User: The target is a heavy-metal-associated domain-containing protein from Actinomycetes, possibly just one domain of it, and the binder is a nanobody.

Target: MCASCETGSAQTASAASESRQFSVAGMSCQPCATKVDTAVRAVAGVTDVRVDLSAGRITVAGNADENQIRAAVTDAGYRITTP

Starting nanobody: EVQLVESGGGLVQPGGSLRLSCAASGFTFDDNNIIHWVRRAPGKGEELVARLILYNGATYYADSVKGRFTISADISKNTAYLQMNSLRVEDTAVYYCARDELVFEGGTLYASYKHWGQGTLVTVSS

Predicted structure:
């Protein structure tokens, strides 16, 4: 999903200037990553999510409120550890 | 060839309703898909109207359409919908359906933007 249809041909090109990274404890498998991704993506203001499973880290694009992102991760059953 | 084809647009009076359809061909909607409706009004940029995350069923609506528009999908018909009620003149726009796919590659999960359609015009005028 993107804010502009003209720019949405590759995920790496669209996630540049507003990205924030969060460390997430407890993500050890692909289904875990999908659960976190989709929960965070449902937060208002999120335009993109990327989950690096080996690093235990998510990258969130958009202007979503950090407390809402944290709540979404907690509701999914995981925990953001402070960066 | 993979395509998304929007239909259901037209001219409607304020307060009226329309249902837009987005039919997929060349692929099947599944849990890895995220479906969007985006609109472009004359002289304005693109606005995300609604989003449906098929994996968990979560939806997002722009504040300008909350309570009036509903996004849904019928997987058995390979079609997504946007039900638009209580239409206003400011809802006049070309409406586009778009689809992203969640991909797990090299230990990273990300949305790979795949396709969007050519749009269907909605005109709300008395």

How does this design sit on the target?

Expert: The structures here are computed, so every effect on binding is a prediction rather than a measurement. Numbering runs sequentially along each chain, not by an antibody scheme.

The nanobody covers a target helix and a neighboring strand. In CDR1, Ile34 rests against target Arg41. In CDR2, Arg51 and Asn56 hydrogen-bond to the target's Arg41 backbone and Thr38, respectively, while Ile53 and Tyr55 lie along the helix.

In CDR3, Phe104, Leu109 and Tyr110 supply packing, and Gly107 and Leu109 form backbone hydrogen bonds with target Leu53 and Val51. The nanobody's Tyr113 and framework Trp116 touch target Gly8 and Cys5.

User: What happens with F104Q and A111K?

Expert: Phe104 sits against target Gln30 and Leu53, while Ala111 grazes target Arg41, Asp48 and Val49. The modelled interface deteriorates sharply, and the variant has no reliable pose. Losing the aromatic ring or putting lysine near target Arg41 could each be responsible.

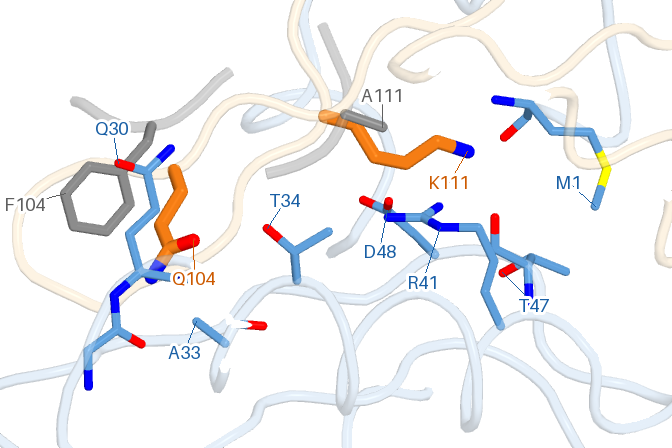
F104Q and A111K are overlaid on the earlier pose near target Gln30, Arg41 and Asp48, with old side chains gray, new ones orange and target residues blue. Only one of the repeated predictions is pictured each time, with dashes for its possible hydrogen bonds; the discussion ignores those that don't recur across predictions.

User: And G107V with L109M?

Expert: Both residues bond to the target backbone, and Leu109 also contacts target Ala33, Thr34 and Asp37. The pair is predicted to be strongly deleterious. No dependable placement emerges; valine may strain the loop, or methionine may fit the helix less well than leucine.

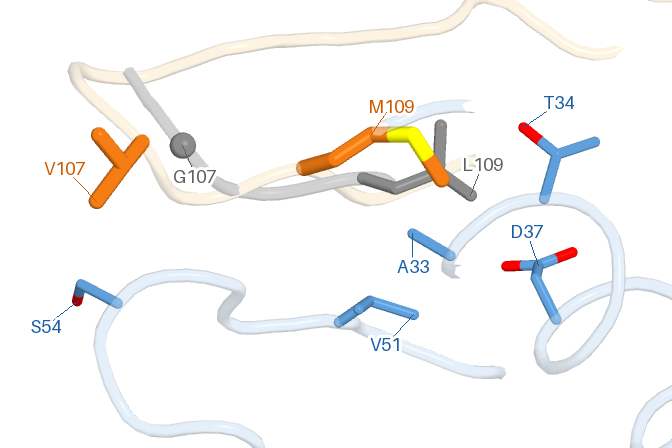
G107V and L109M appear with target Ala33, Thr34, Asp37, Val51 and Ser54.

User: What about I34K and F104S?

Expert: Ile34 touches target Arg41, and Phe104 touches target Gln30 and Leu53. The calculation heavily disfavors this variant and cannot place it with confidence. Lysine may repel the arginine, and serine gives up most of the ring's packing surface.

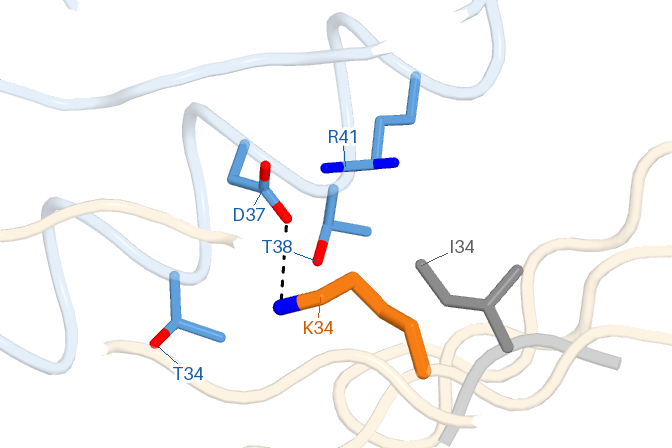
I34K is shown with target Thr34, Asp37, Thr38 and Arg41.

User: Suppose I34K comes with T108K instead?

Expert: Ile34 leans on target Arg41, while Thr108 only brushes target Arg50, Val51 and Asp52. This is expected to reduce affinity greatly. The pose is uncertain, but both lysines would start near target arginines, making repulsion plausible.

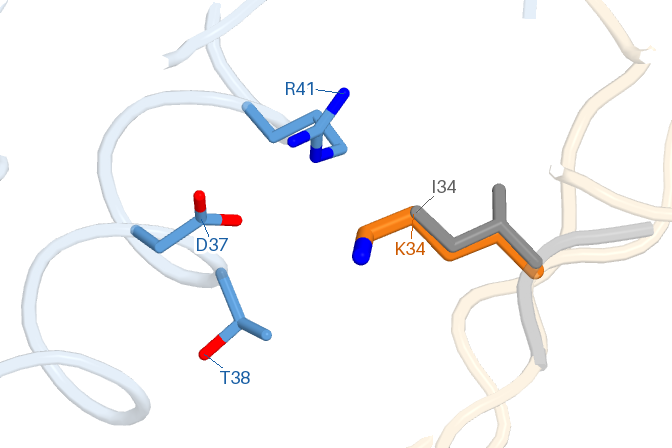
I34K is overlaid on the earlier pose beside target Asp37, Thr38 and Arg41.

User: How do F104L and G107L fare?

Expert: Both original residues meet target Leu53, Phe104 through packing and Gly107 through its backbone. The replacements are predicted to destabilize the complex severely, leaving no trustworthy pose. Leucine may be a poor substitute for a flat ring at 104, or too bulky at 107.

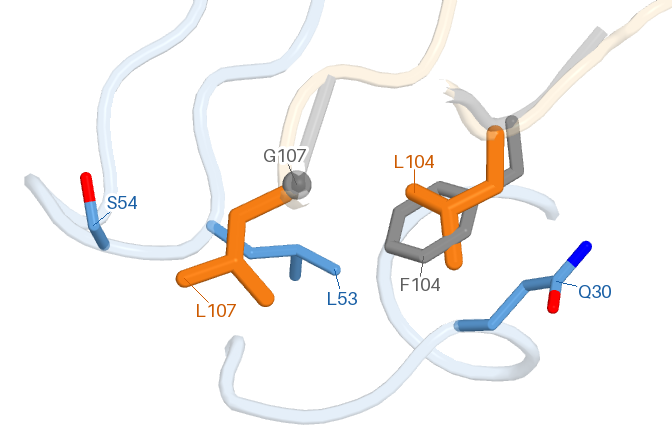
F104L and G107L appear with target Gln30, Leu53 and Ser54.

User: What does G107N do alone?

Expert: Gly107 makes the backbone hydrogen bond to target Leu53. With asparagine the modelled interface improves, and this becomes the working design. Asn107 keeps the bond, the pose shifts, and the nanobody's Phe104 gains contact with target Ala33. Asparagine tolerates some backbone shapes typical of glycine while being less flexible, so it may settle the loop.

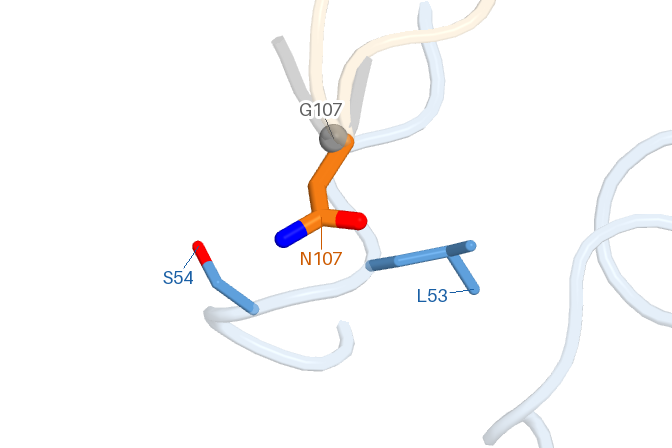
G107N is shown beside target Leu53 and Ser54.

User: From there, what about T108K and L109R?

Expert: Thr108 now contacts target Arg50, and Leu109 nestles among target Ala33, Thr34, Asp37 and Val51. The variant is strongly disfavored by the calculation, with no clear binding position. Arginine probably suits that partly nonpolar site poorly, and lysine may repel target Arg50.

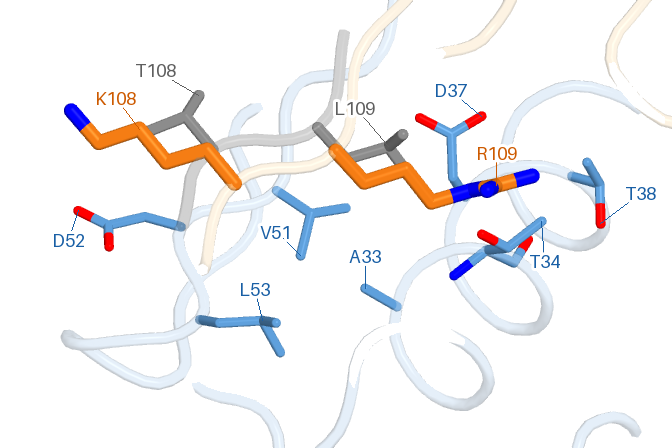
T108K and L109R are overlaid on the earlier pose near target Ala33, Asp37, Val51 and Asp52.

User: And R51D with Y110W?

Expert: Arg51 bonds to the backbone of target Arg41, and Tyr110 lies against target Arg50. Together the replacements are expected to reduce affinity substantially. No reliable pose remains. Aspartate cannot donate arginine's hydrogen bond and tryptophan may be too large, but their effects cannot be separated.

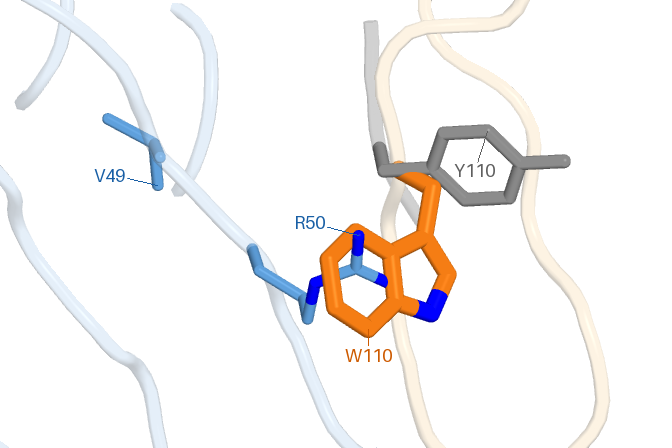
Y110W is overlaid on the earlier pose beside target Val49 and Arg50.

User: What follows from D100E and E101R?

Expert: Neither CDR3 residue touches the target consistently. The pair is predicted to be beneficial and joins Asn107 in the working design. Glu100 and Arg101 make no lasting target contact either, so contacts do not explain the gain. An effect on loop shape or overall charge is possible.

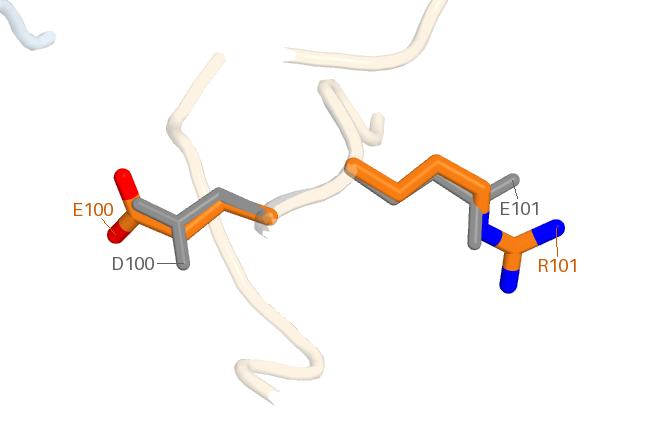
D100E and E101R are shown with the old binder overlaid on the new pose and no target residue near enough to draw.

User: What about L102H?

Expert: Leu102, in CDR3, only skims target Thr34, Asp37, Thr38 and Arg41. The modelled interface deteriorates greatly, and the pose becomes uncertain. Despite its light contact, leucine may support the loop or shield the helix face in a way that polar histidine cannot.

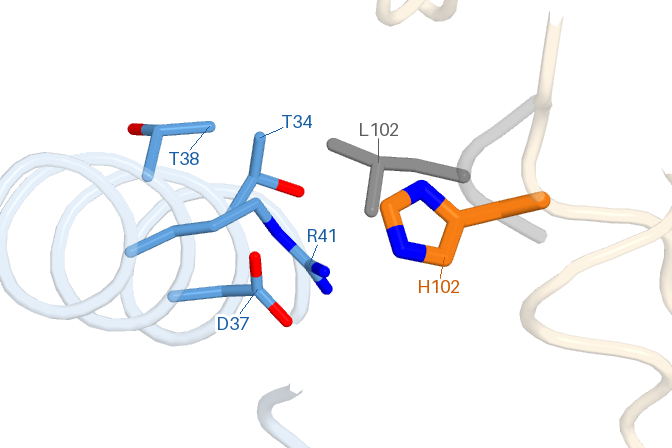
L102H is overlaid on the earlier pose near target Thr34, Asp37, Thr38 and Arg41.

User: And F104Y?

Expert: Phe104 now rests on target Gln30, Ala33 and Leu53. Tyrosine is predicted to be strongly deleterious. It touches the same residues, so the contacts alone give no explanation. Its added hydroxyl may be costly to accommodate on this largely nonpolar patch.

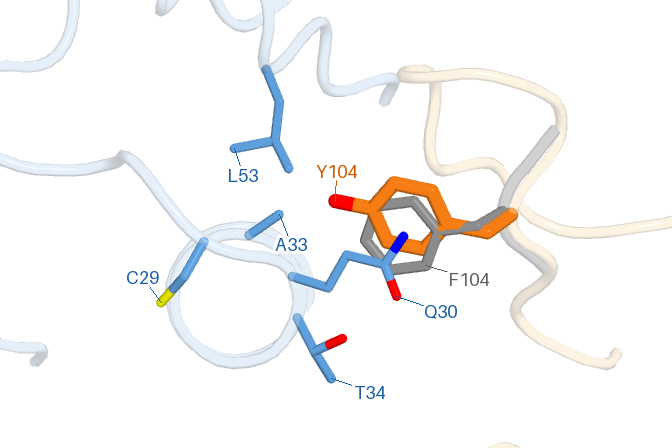
F104Y appears with target Cys29, Gln30, Ala33, Thr34 and Leu53.

User: How does N107V with H115N compare?

Expert: Asn107 bonds to the backbone of target Leu53, and His115 in CDR3 grazes target Cys5 and Glu6. The calculation disfavors this variant, though less severely than the previous one. Val107 keeps the bond, Asn115 has no persistent contact, and the nanobody's Thr108 picks up packing against target Arg50. Valine can evidently fit at 107 in the model, but may suit the loop less well; replacing histidine could also contribute.

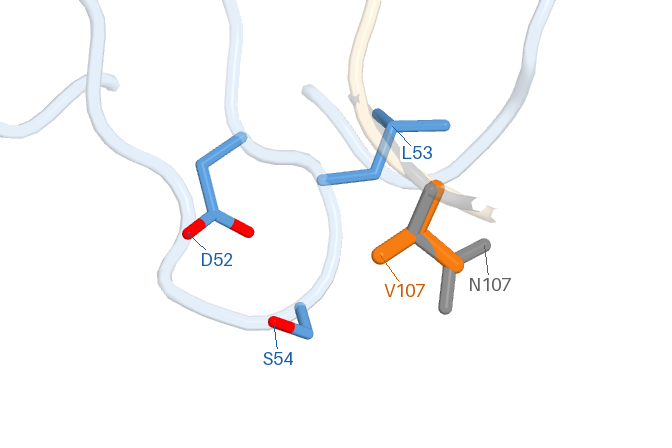
N107V is shown with target Asp52, Leu53 and Ser54.

User: What about N107F with K114Y?

Expert: Asn107 holds that same bond to target Leu53, while Lys114 in CDR3 has no regular target partner. The pair is predicted to destabilize the complex markedly. Without a dependable pose the cause is unclear, though a large hydrophobic group at 107 might disturb the loop.

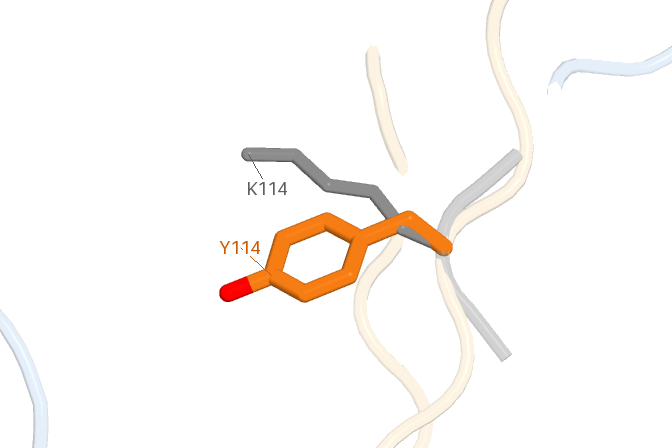
K114Y is overlaid on the earlier pose, with no target residue near enough to draw.

User: And R51D with A111H?

Expert: In the working design, Arg51 bonds to the backbones of target Arg41 and Val46, and Ala111 lightly touches target Arg41, Asp48 and Val49. The modelled interface deteriorates sharply, with no convincing placement. Both variants carrying R51D fare badly, which suggests the arginine matters, but neither isolates it, and histidine may crowd position 111.

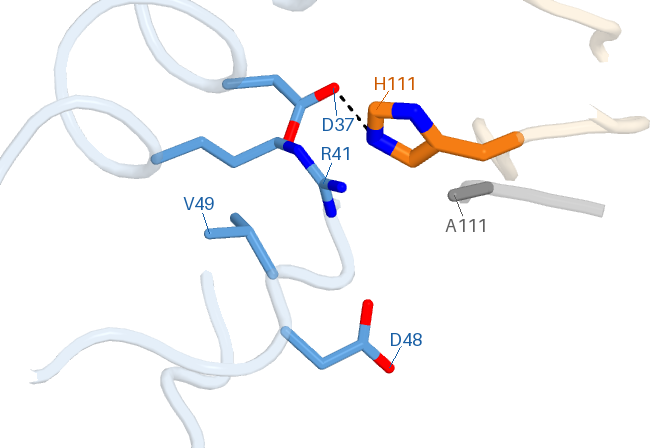
A111H appears with target Asp37, Arg41, Asp48 and Val49.

User: What do L109F and K114H do?

Expert: Leu109 fits among target Ala33, Thr34, Asp37 and Val51, while Lys114 lacks a stable contact. The variant is expected to reduce affinity greatly and cannot be placed reliably. Every variant replacing Leu109 does poorly, hinting at a site shaped for leucine, although each carries a second replacement.

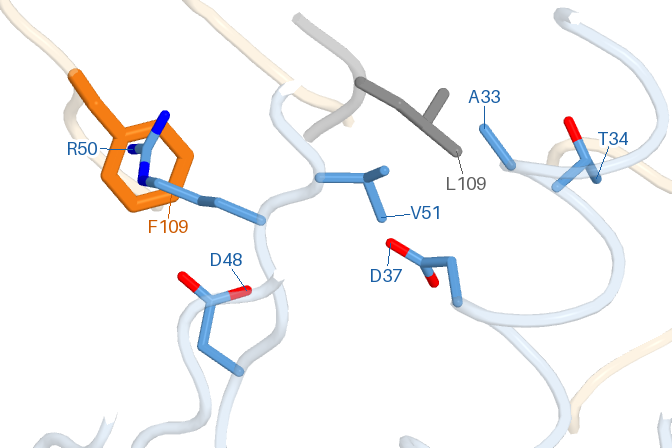
L109F is overlaid on the earlier pose near target Ala33, Thr34, Asp37 and Val51.

User: How about N33D and Y113E?

Expert: Asn33 in CDR1 has no consistent target contact, and by now neither does Tyr113. The pair is favored by the calculation and enters the working design. Neither new residue engages the target steadily, so contacts leave this unexplained. The added negative charge might complement target Lys35, Arg41 and Arg50 from a distance, but that is speculative, since the favored pair at 100 and 101 moves charge the other way.

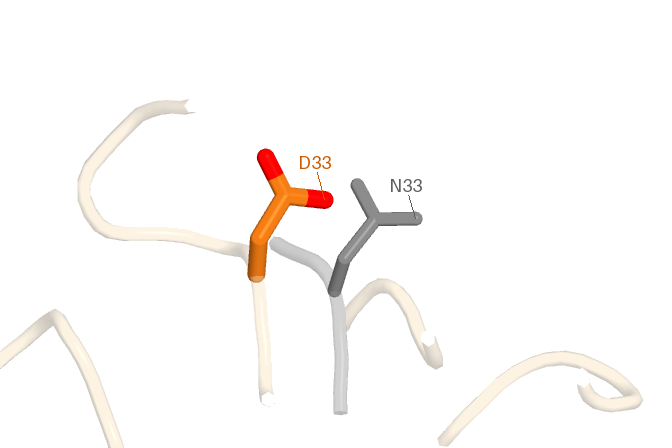
N33D is shown with no target residue near enough to draw.

User: What does I34P do?

Expert: Ile34 still lies against target Arg41. Proline is predicted to be highly deleterious, and no credible pose results. It removes a backbone hydrogen-bond donor and restricts the chain, so it may distort CDR1 as well as lose isoleucine's packing.

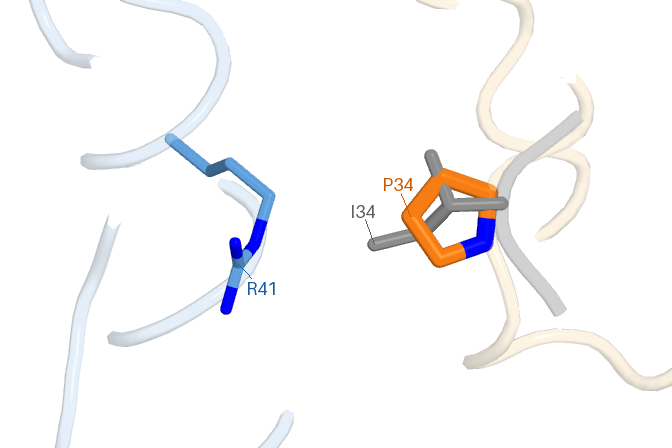
I34P is overlaid on the earlier pose beside target Arg41.

User: Which design comes out best overall?

Expert: The working design carrying N33D, D100E, E101R, G107N and Y113E is strongly favored over the starting nanobody, and its interface is predicted with confidence.

Its sequence is: EVQLVESGGGLVQPGGSLRLSCAASGFTFDDNDIIHWVRRAPGKGEELVARLILYNGATYYADSVKGRFTISADISKNTAYLQMNSLRVEDTAVYYCARERLVFEGNTLYASEKHWGQGTLVTVSS

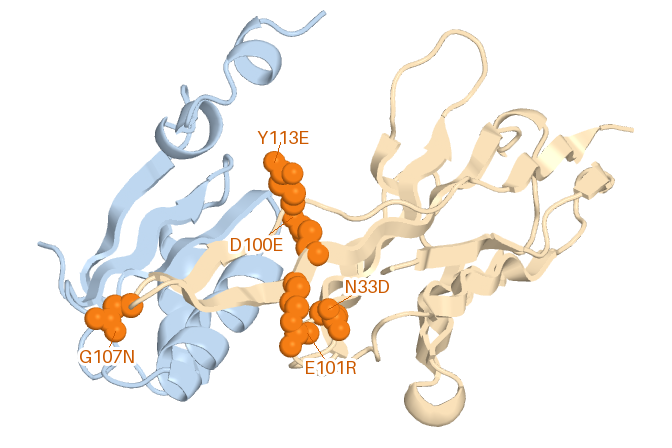
The final complex has the target in pale blue and the nanobody in pale orange, with side chains that differ from the start as orange spheres.

User: So what does this target want from a binder?

Expert: The predictions favor closely fitted hydrophobic packing along the helix, with backbone hydrogen bonds at the adjacent strand. In CDR1 and CDR2, that means isoleucines at 34 and 53 against target Arg41, and aromatic Tyr55 over target Thr34, Lys35 and Thr38. The nanobody's Arg51 and Asn56 supply hydrogen bonds to the backbones of target Arg41 and Thr38. Positions 53, 55 and 56 are never varied, so their preferences are untested.

In CDR3, the predictions favor phenylalanine at 104, where even tyrosine is costly, leucines at 102 and 109, and asparagine at 107, with the backbone bonds to target Val51 and Leu53 preserved. Tyr110 against target Arg50 and a small residue at 111 also look worth keeping, though the evidence there, as at 51 and 109, comes only from paired replacements.

The calculation argues against positive charges beside target Arg41 and Arg50, proline at 34, aspartate at 51 and bulky hydrophobic groups at 107. The favored changes all keep the main packing side chains, and alter either a residue that binds through its backbone or residues outside the steady interface.